Researcher: The target is a barstar (barnase inhibitor) domain-containing protein from Intrasporangiaceae. Its largely helical site mixes acidic and nonpolar side chains, and an antibody Fv covering it must compensate for the water those carboxylates lose.

Target sequence: MIRLRPEAVDALLVEAMHHHVHVHVVDGGYDRETAYDAFAASFDLPEHFGRNLDALYDSLIEVATRHHGAWTLLWRPTPGSDVLEDQALLGVLGDLEHDAEQLTVAVEIARAG

Starting Fv: VH: QVQLQESGPGLVKPSETLSLTCTVSGFPISEAAWHWVRQAPGKGLEWLGVIYRSGSTEYNTPFTSRLTISVDTSKNQFSLKLSSVTAADTAVYYCARSRRRALSHWGQGTLVTVSS VL: EIVLTQSPDFQSVTPKEKVTITCRASQSVGMSLHWYQQKPDQSPKLLIKHANELESGIPSRFSGSGSGTDFTLTINSLEAEDAATYYCQQSQYSPPTFGQGTKLEIK

The predicted pose of the binder on its target:
Amino acid sequence: MIRLRPEAVDALLVEAMHHHVHVHVVDGGYDRETAYDAFAASFDLPEHFGRNLDALYDSLIEVATRHHGAWTLLWRPTPGSDVLEDQALLGVLGDLEHDAEQLTVAVEIARAG
Amino acid sequence: QVQLQESGPGLVKPSETLSLTCTVSGFPISEAAWHWVRQAPGKGLEWLGVIYRSGSTEYNTPFTSRLTISVDTSKNQFSLKLSSVTAADTAVYYCARSRRRALSHWGQGTLVTVSS
Amino acid sequence: EIVLTQSPDFQSVTPKEKVTITCRASQSVGMSLHWYQQKPDQSPKLLIKHANELESGIPSRFSGSGSGTDFTLTINSLEAEDAATYYCQQSQYSPPTFGQGTKLEIK
Repeated sequence: MIRLRPEAVDALLVEAMHHHVHVHVVDGGYDRETAYDAFAASFDLPEHFGRNLDALYDSLIEVATRHHGAWTLLWRPTPGSDVLEDQALLGVLGDLEHDAEQLTVAVEIARAG
Repeated sequence: QVQLQESGPGLVKPSETLSLTCTVSGFPISEAAWHWVRQAPGKGLEWLGVIYRSGSTEYNTPFTSRLTISVDTSKNQFSLKLSSVTAADTAVYYCARSRRRALSHWGQGTLVTVSS
Repeated sequence: EIVLTQSPDFQSVTPKEKVTITCRASQSVGMSLHWYQQKPDQSPKLLIKHANELESGIPSRFSGSGSGTDFTLTINSLEAEDAATYYCQQSQYSPPTFGQGTKLEIK
């Protein structure tokens, strides 16, 4: 998966508009639980979504199964949080990218300083 | 409940093609990645290859010239063909489904013996 | 190709004891290391995925730890049914590779 600083995220979104690349943005998440909320809201996951790593993967791989063509999932977590230290959560996004071959996953990181 | 079952001839002659089918029930074959793994008698596990949801395949290096993995969506099956077999290809062959890159579901395995 | 070296190759263990099996990778595989149990004449069964995530339906006496190159499978309070061969497997790099196996027997 790709890690992008905020200015690179802005460039990605501009390039996506010019080249008609599909980008799906997930905003928010400062810990595991609020990340589940952010992904569930962004993808309109059902109320019975199981709120665990397997459930997140199963829900998102199903979404990716329905996508036609190349697309990007861009996660913009809450600024200043340490949620990107959650290796298991990021591992799910990496597994998703590997298993859904037309999907690119990008994650916005904080600016240096 | 996802279930996988291998089928095919248990005996194959040297230089011929080993052909196996994995029948998947309880899950649409078009929605996952599917693997073949083998185990020679008394030996460890050897990964052979995978077919992805897109139809793309990836094979372990020693098998790239001999191995074909394919999917029949209408029968909910995927298959293995290994050409030009020798006694070294005698093994139990497993089909498996990956989930998050782990092999989460396995068939029961089928022994294939390569012998004259 | 990533070589996984398990230790020990074989261990004879008394029921209710703690068992530790190690897996060492020839280079870092991050958290992409999985553990399987294979009983005689059975297919492998996934126990632990991504180093430390217990697979659904697996008893809580099984646990995993480690990252990078050094990984451990632990069985707290061994039961007789745990007699099996245990394999680690990495999925970080293609081709995925397995360790040589660790056979556990009950004394």

How does this design meet the site?

Modeller: All structures and binding effects here come from computed models of the complex, not from measurement. HC and LC mark the binder's heavy and light chains, unprefixed residues are the target's, and numbering is sequential along each chain.

In CDR-H3, HC R99, HC R100 and HC R101 form salt bridges to the aspartates D54, D58 and D95. CDR-H2 reaches T65, H98 and E101, while LC K49 pairs with D54 and LC H50 hydrogen-bonds to D95.

Researcher: What does HC S56->P do in CDR-H2?

Modeller: It is predicted to weaken binding. Serine hydrogen-bonds to E101, whereas the proline variant has no reliable pose. Losing the hydroxyl or constraining the loop could be responsible.

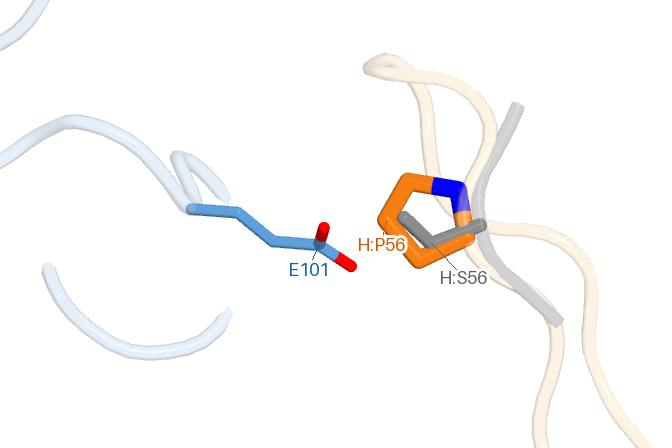
HC S56->P is overlaid on the earlier design's pose near target E101, with the old side chain gray, the new one orange and target residues blue. Throughout, dashed lines are the polar contacts of just the one model drawn; only those that persist from model to model count as bonds in the text.

Researcher: And LC H50->R, in CDR-L2?

Modeller: The predicted effect is negative. Histidine hydrogen-bonds to D95, and the longer arginine may fit less easily, but this variant's placement is too uncertain to tell.

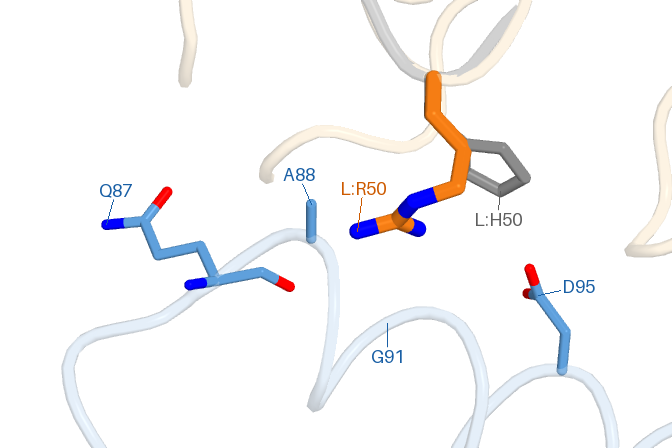
LC H50->R is laid onto the earlier pose beside target Q87, A88, G91 and D95.

Researcher: What about HC Y52->K, in CDR-H2?

Modeller: This variant is predicted to bind far better and becomes the best design so far. Tyrosine rests against H98 and E101, while lysine touches only E101. Its positive charge plausibly suits that acidic neighbourhood, although no salt bridge appears.

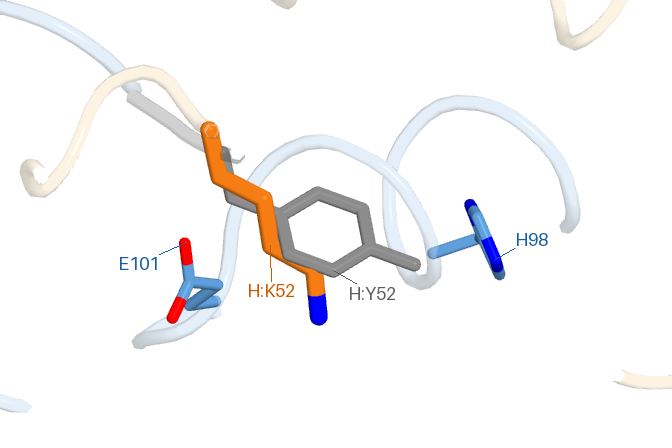
HC Y52->K is shown with target H98 and E101.

Researcher: With that lysine kept, how does HC R99->E fare in CDR-H3?

Modeller: Predicted binding weakens. Arginine lies against D54 and Y57 and forms a salt bridge with D58. Glutamate puts a negative charge near both aspartates, which probably repel it.

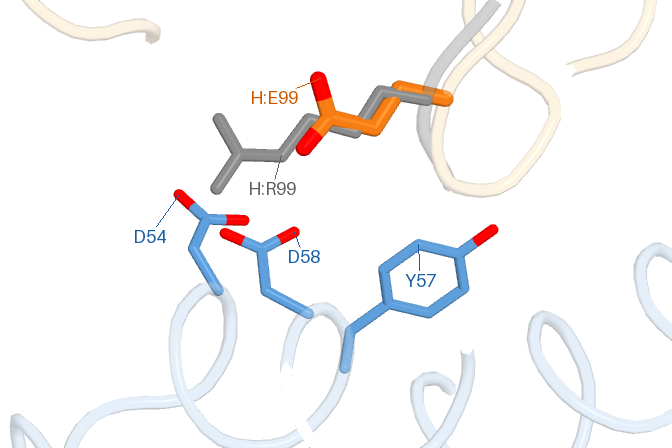
HC R99->E appears beside target D54, Y57 and D58.

Researcher: And its neighbour, HC R100->Y?

Modeller: The predicted effect is strongly negative. Arginine bridges D54 and D95 while leaning on Y57, and with tyrosine no dependable pose emerges. A neutral ring presumably cannot replace a charge shared between two carboxylates.

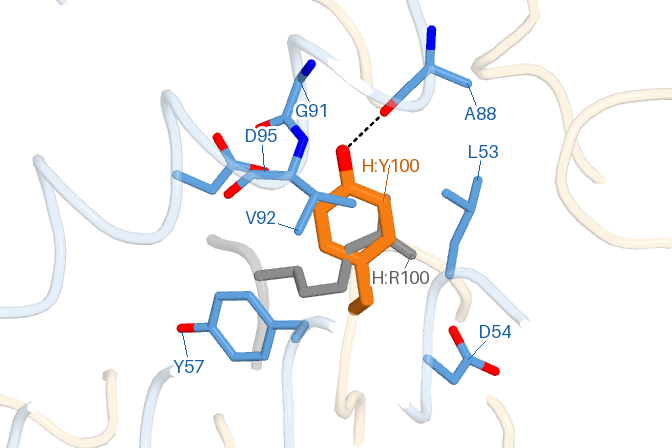
HC R100->Y is shown among target residues including D54, Y57 and D95.

Researcher: What does HC R100->Q give?

Modeller: It is predicted to bind far worse, and its contacts cannot be assigned with confidence. Glutamine can donate hydrogen bonds but cannot form arginine's two salt bridges, which suggests that polarity alone is insufficient.

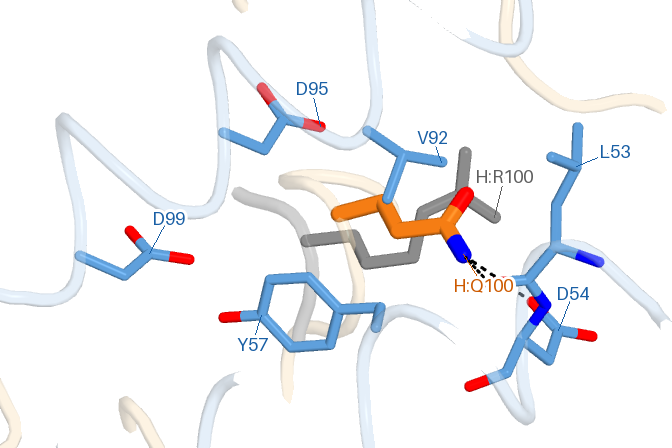
HC R100->Q appears with nearby target residues, including D54, Y57 and D95.

Researcher: Further along the loop, what about HC R101->M?

Modeller: That mutation is predicted to weaken binding greatly. Arginine pairs with D95 and lies against H98. Methionine is long but uncharged, so losing the salt bridge may contribute, though the variant's pose is unresolved.

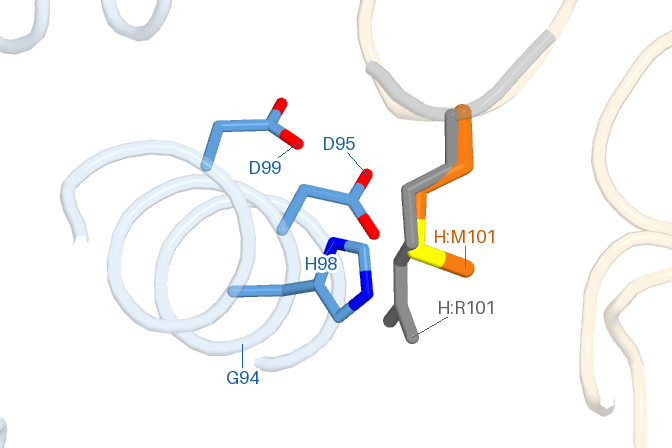
HC R101->M is drawn with target G94, D95, H98 and D99.

Researcher: How does LC E53->D do in CDR-L2?

Modeller: It is predicted to bind worse. Glutamate sits near the like charge of D54, while the shorter aspartate only grazes L53. These contacts do not explain the loss.

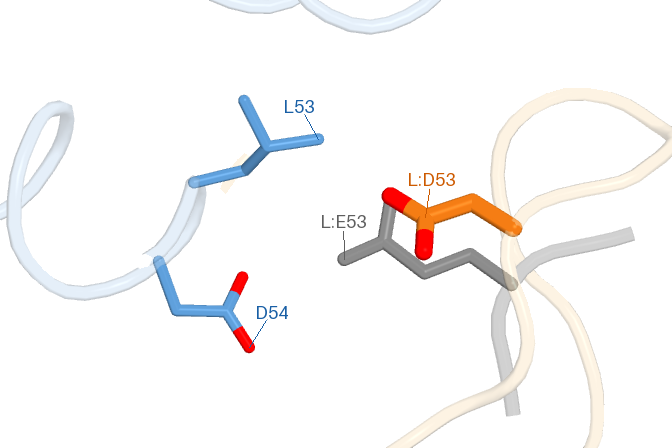
LC E53->D is shown beside target L53 and D54.

Researcher: Back in CDR-H3, what about HC R99->H?

Modeller: The predicted effect is positive, and it joins HC K52 in the best design so far. Histidine keeps the packing against D54 and Y57 and replaces the D58 salt bridge with a hydrogen bond. A compact polar ring apparently serves here without arginine's full charge.

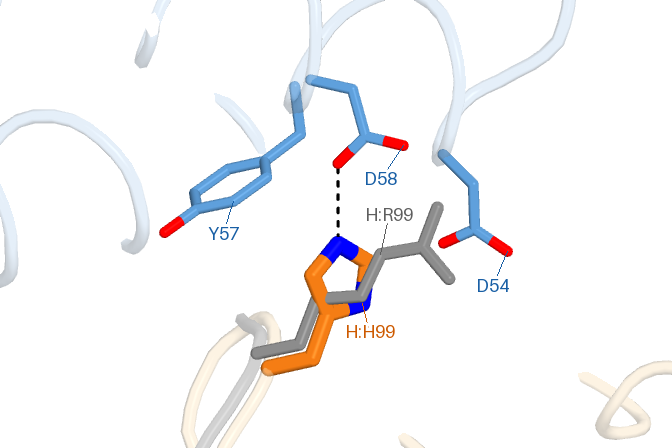
HC R99->H appears with target D54, Y57 and D58.

Researcher: And HC R101->N on that background?

Modeller: Predicted binding is much weaker. Asparagine still hydrogen-bonds to D95, but the salt bridge and the H98 contact are gone. A short, neutral amide seems a poor substitute for that combination.

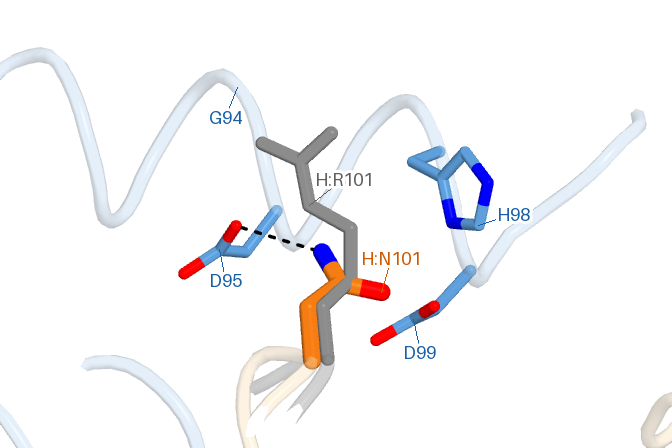
HC R101->N is shown near target G94, D95, H98 and D99.

Researcher: What happens with HC S54->R in CDR-H2?

Modeller: Predicted binding is about the same, so serine stays. Its hydrogen bond to E101 gives way to arginine's packing against E101 and Q102, with hydrogen bonds to Q102 and the backbones of H67 and A100. The cost of ordering a long, flexible side chain may offset these additions.

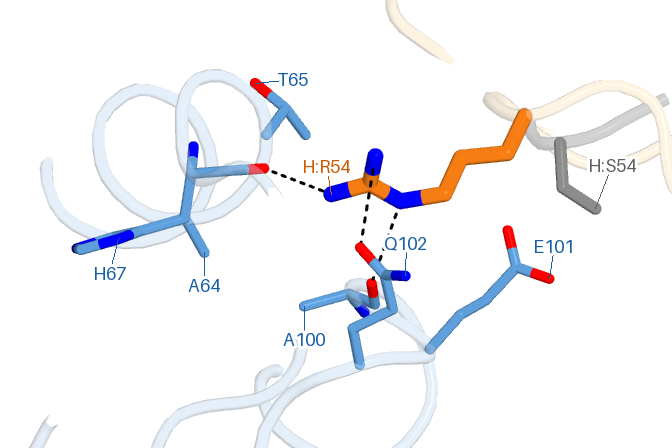
HC S54->R is drawn among target residues including H67, A100, E101 and Q102.

Researcher: And the framework mutation LC K49->D?

Modeller: It is predicted to weaken binding sharply. Lysine forms a salt bridge with D54, whereas aspartate makes no lasting target contact. LC E55 also ceases to sit near D54, but any relief from that repulsion seems too small to repay the lost pair.

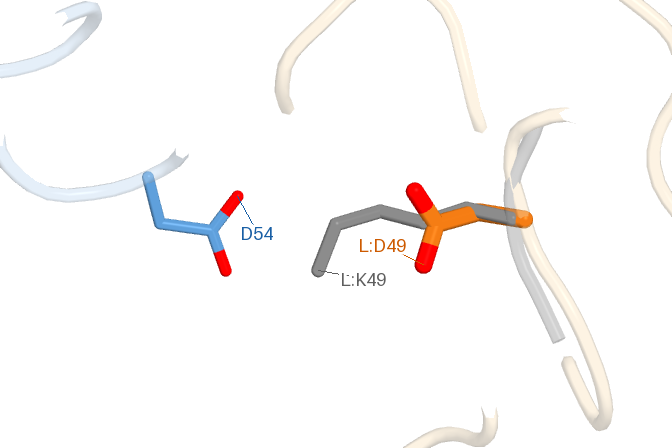
LC K49->D is shown with target D54.

Researcher: What does LC S32->L do in CDR-L1?

Modeller: It is predicted to strengthen binding and is carried forward. Serine has no consistent target contact, and leucine only brushes D95. Elsewhere, however, LC H50 gains packing against G91, and LC E53 against L53. The benefit may be indirect, with leucine helping to seat CDR-L2.

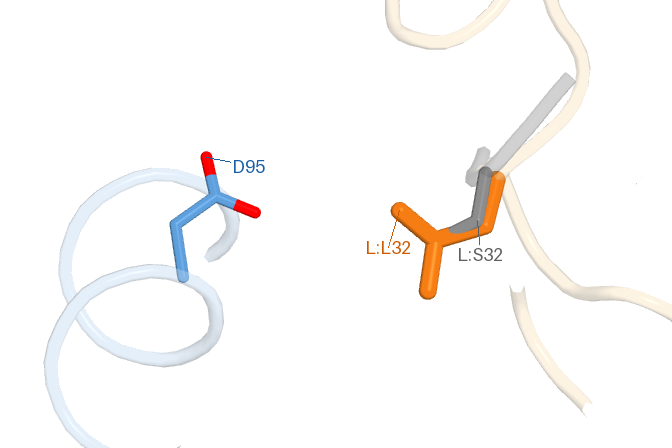
LC S32->L appears beside target D95.

Researcher: With that leucine present, how does LC H50->R fare?

Modeller: The variant is predicted to bind far worse. Arginine retains the G91 contact and turns the hydrogen bond to D95 into a salt bridge. Yet HC R101 loses its own bridge to D95, LC M31 leaves Q87, and LC E53 leaves L53. The new arginine may compete for an aspartate that already has partners, disturbing its neighbours.

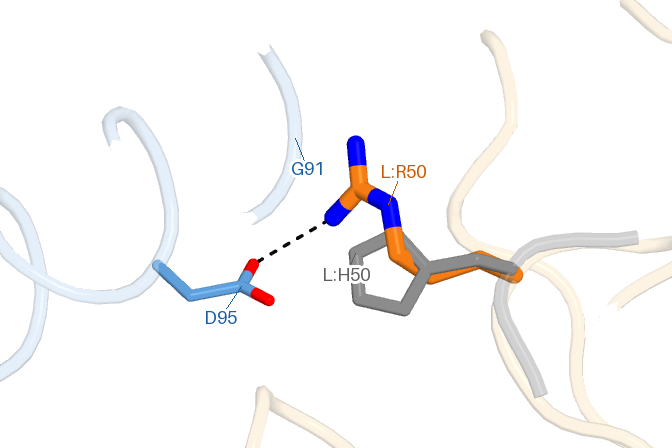
LC H50->R is shown with target G91 and D95.

Researcher: What about HC R100->H in CDR-H3?

Modeller: The predicted effect is large and negative, with no trustworthy pose to inspect. Histidine is shorter and usually neutral, so it probably cannot span D54 and D95 as arginine does. That reading also fits tyrosine and glutamine, which lack the charge.

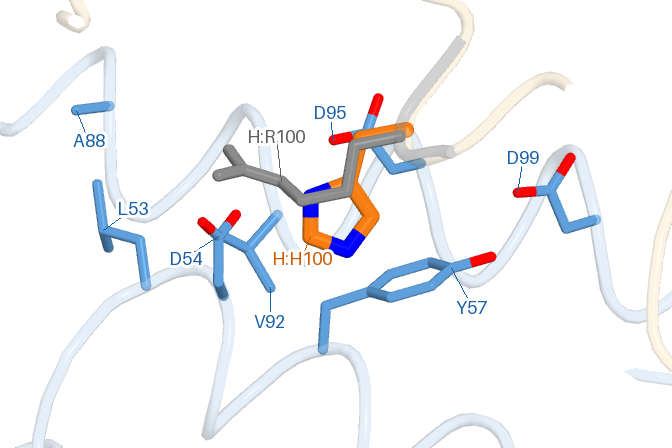
HC R100->H is overlaid on the earlier pose among target residues including D54, Y57 and D95.

Researcher: And LC M31->S in CDR-L1?

Modeller: The predicted effect is roughly neutral, and methionine is retained. Serine gives up the contact with Q87, and LC E53 no longer rests on L53, suggesting that neither contact contributes much.

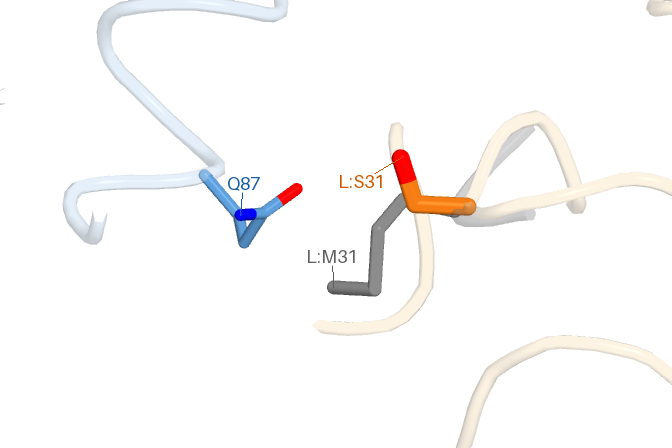
LC M31->S is drawn beside target Q87.

Researcher: How does HC R101->L compare, in CDR-H3?

Modeller: It is predicted to bind worse than the best design so far. Leucine preserves the packing against D95 and H98 but cannot form the salt bridge, and LC E53 loses its contact with L53. Packing seems to supply only part of what arginine offers.

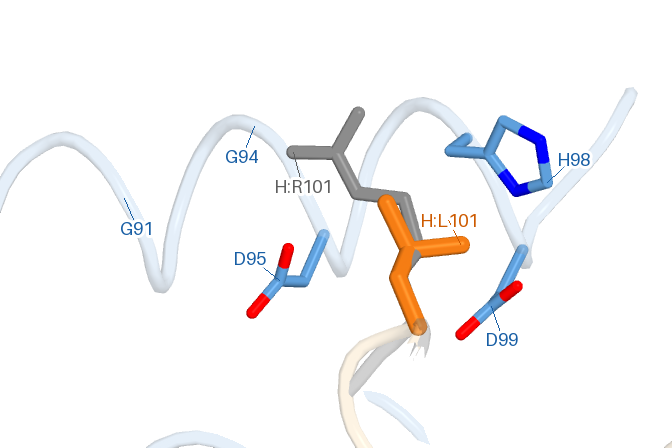
HC R101->L appears among target residues including D95 and H98.

Researcher: And HC R101->K?

Modeller: Predicted binding weakens greatly. Lysine keeps the positive charge and the H98 contact but no longer engages D95. Arginine's broad, flat guanidinium group probably matters beyond its charge, since even uncharged leucine is less damaging.

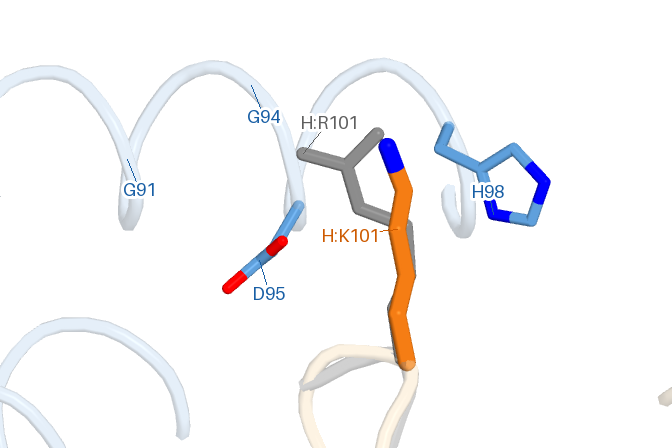
HC R101->K is shown with target G91, G94, D95 and H98.

Researcher: Which design ranks highest overall?

Modeller: The one carrying HC Y52->K + HC R99->H + LC S32->L. It is predicted to bind far better than the start, and its interface is modelled with confidence.

Its sequence is: VH: QVQLQESGPGLVKPSETLSLTCTVSGFPISEAAWHWVRQAPGKGLEWLGVIKRSGSTEYNTPFTSRLTISVDTSKNQFSLKLSSVTAADTAVYYCARSHRRALSHWGQGTLVTVSS VL: EIVLTQSPDFQSVTPKEKVTITCRASQSVGMLLHWYQQKPDQSPKLLIKHANELESGIPSRFSGSGSGTDFTLTINSLEAEDAATYYCQQSQYSPPTFGQGTKLEIK

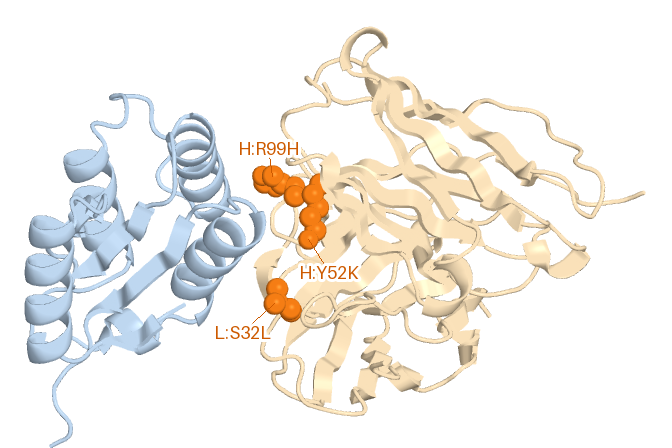
The whole final complex shows the target in pale blue, the binder in pale orange and the side chains that differ from the start as orange spheres.

Researcher: What does this target want from a binder?

Modeller: The predictions favor precisely placed positive charge: arginine at HC 100 to span D54 and D95, arginine at HC 101 to pair with D95 and lie against H98, and lysine at LC 49 for D54. Around these, they favor histidine as a compact hydrogen-bonding partner, at HC 99 for D58 and at LC 50 for D95.

They also prefer lysine over tyrosine at HC 52 and leucine over serine at LC 32, though neither is a clear contact in the final model. HC 54 and LC 31 appear more tolerant, each on the evidence of one substitution.

The predictions argue against acids at HC 99 or LC 49, proline at HC 56, shortening LC E53 to aspartate, and replacing either central arginine. Nor do they reward positive charge everywhere on this acidic site: arginine at LC 50 gains a salt bridge at the expense of an existing one.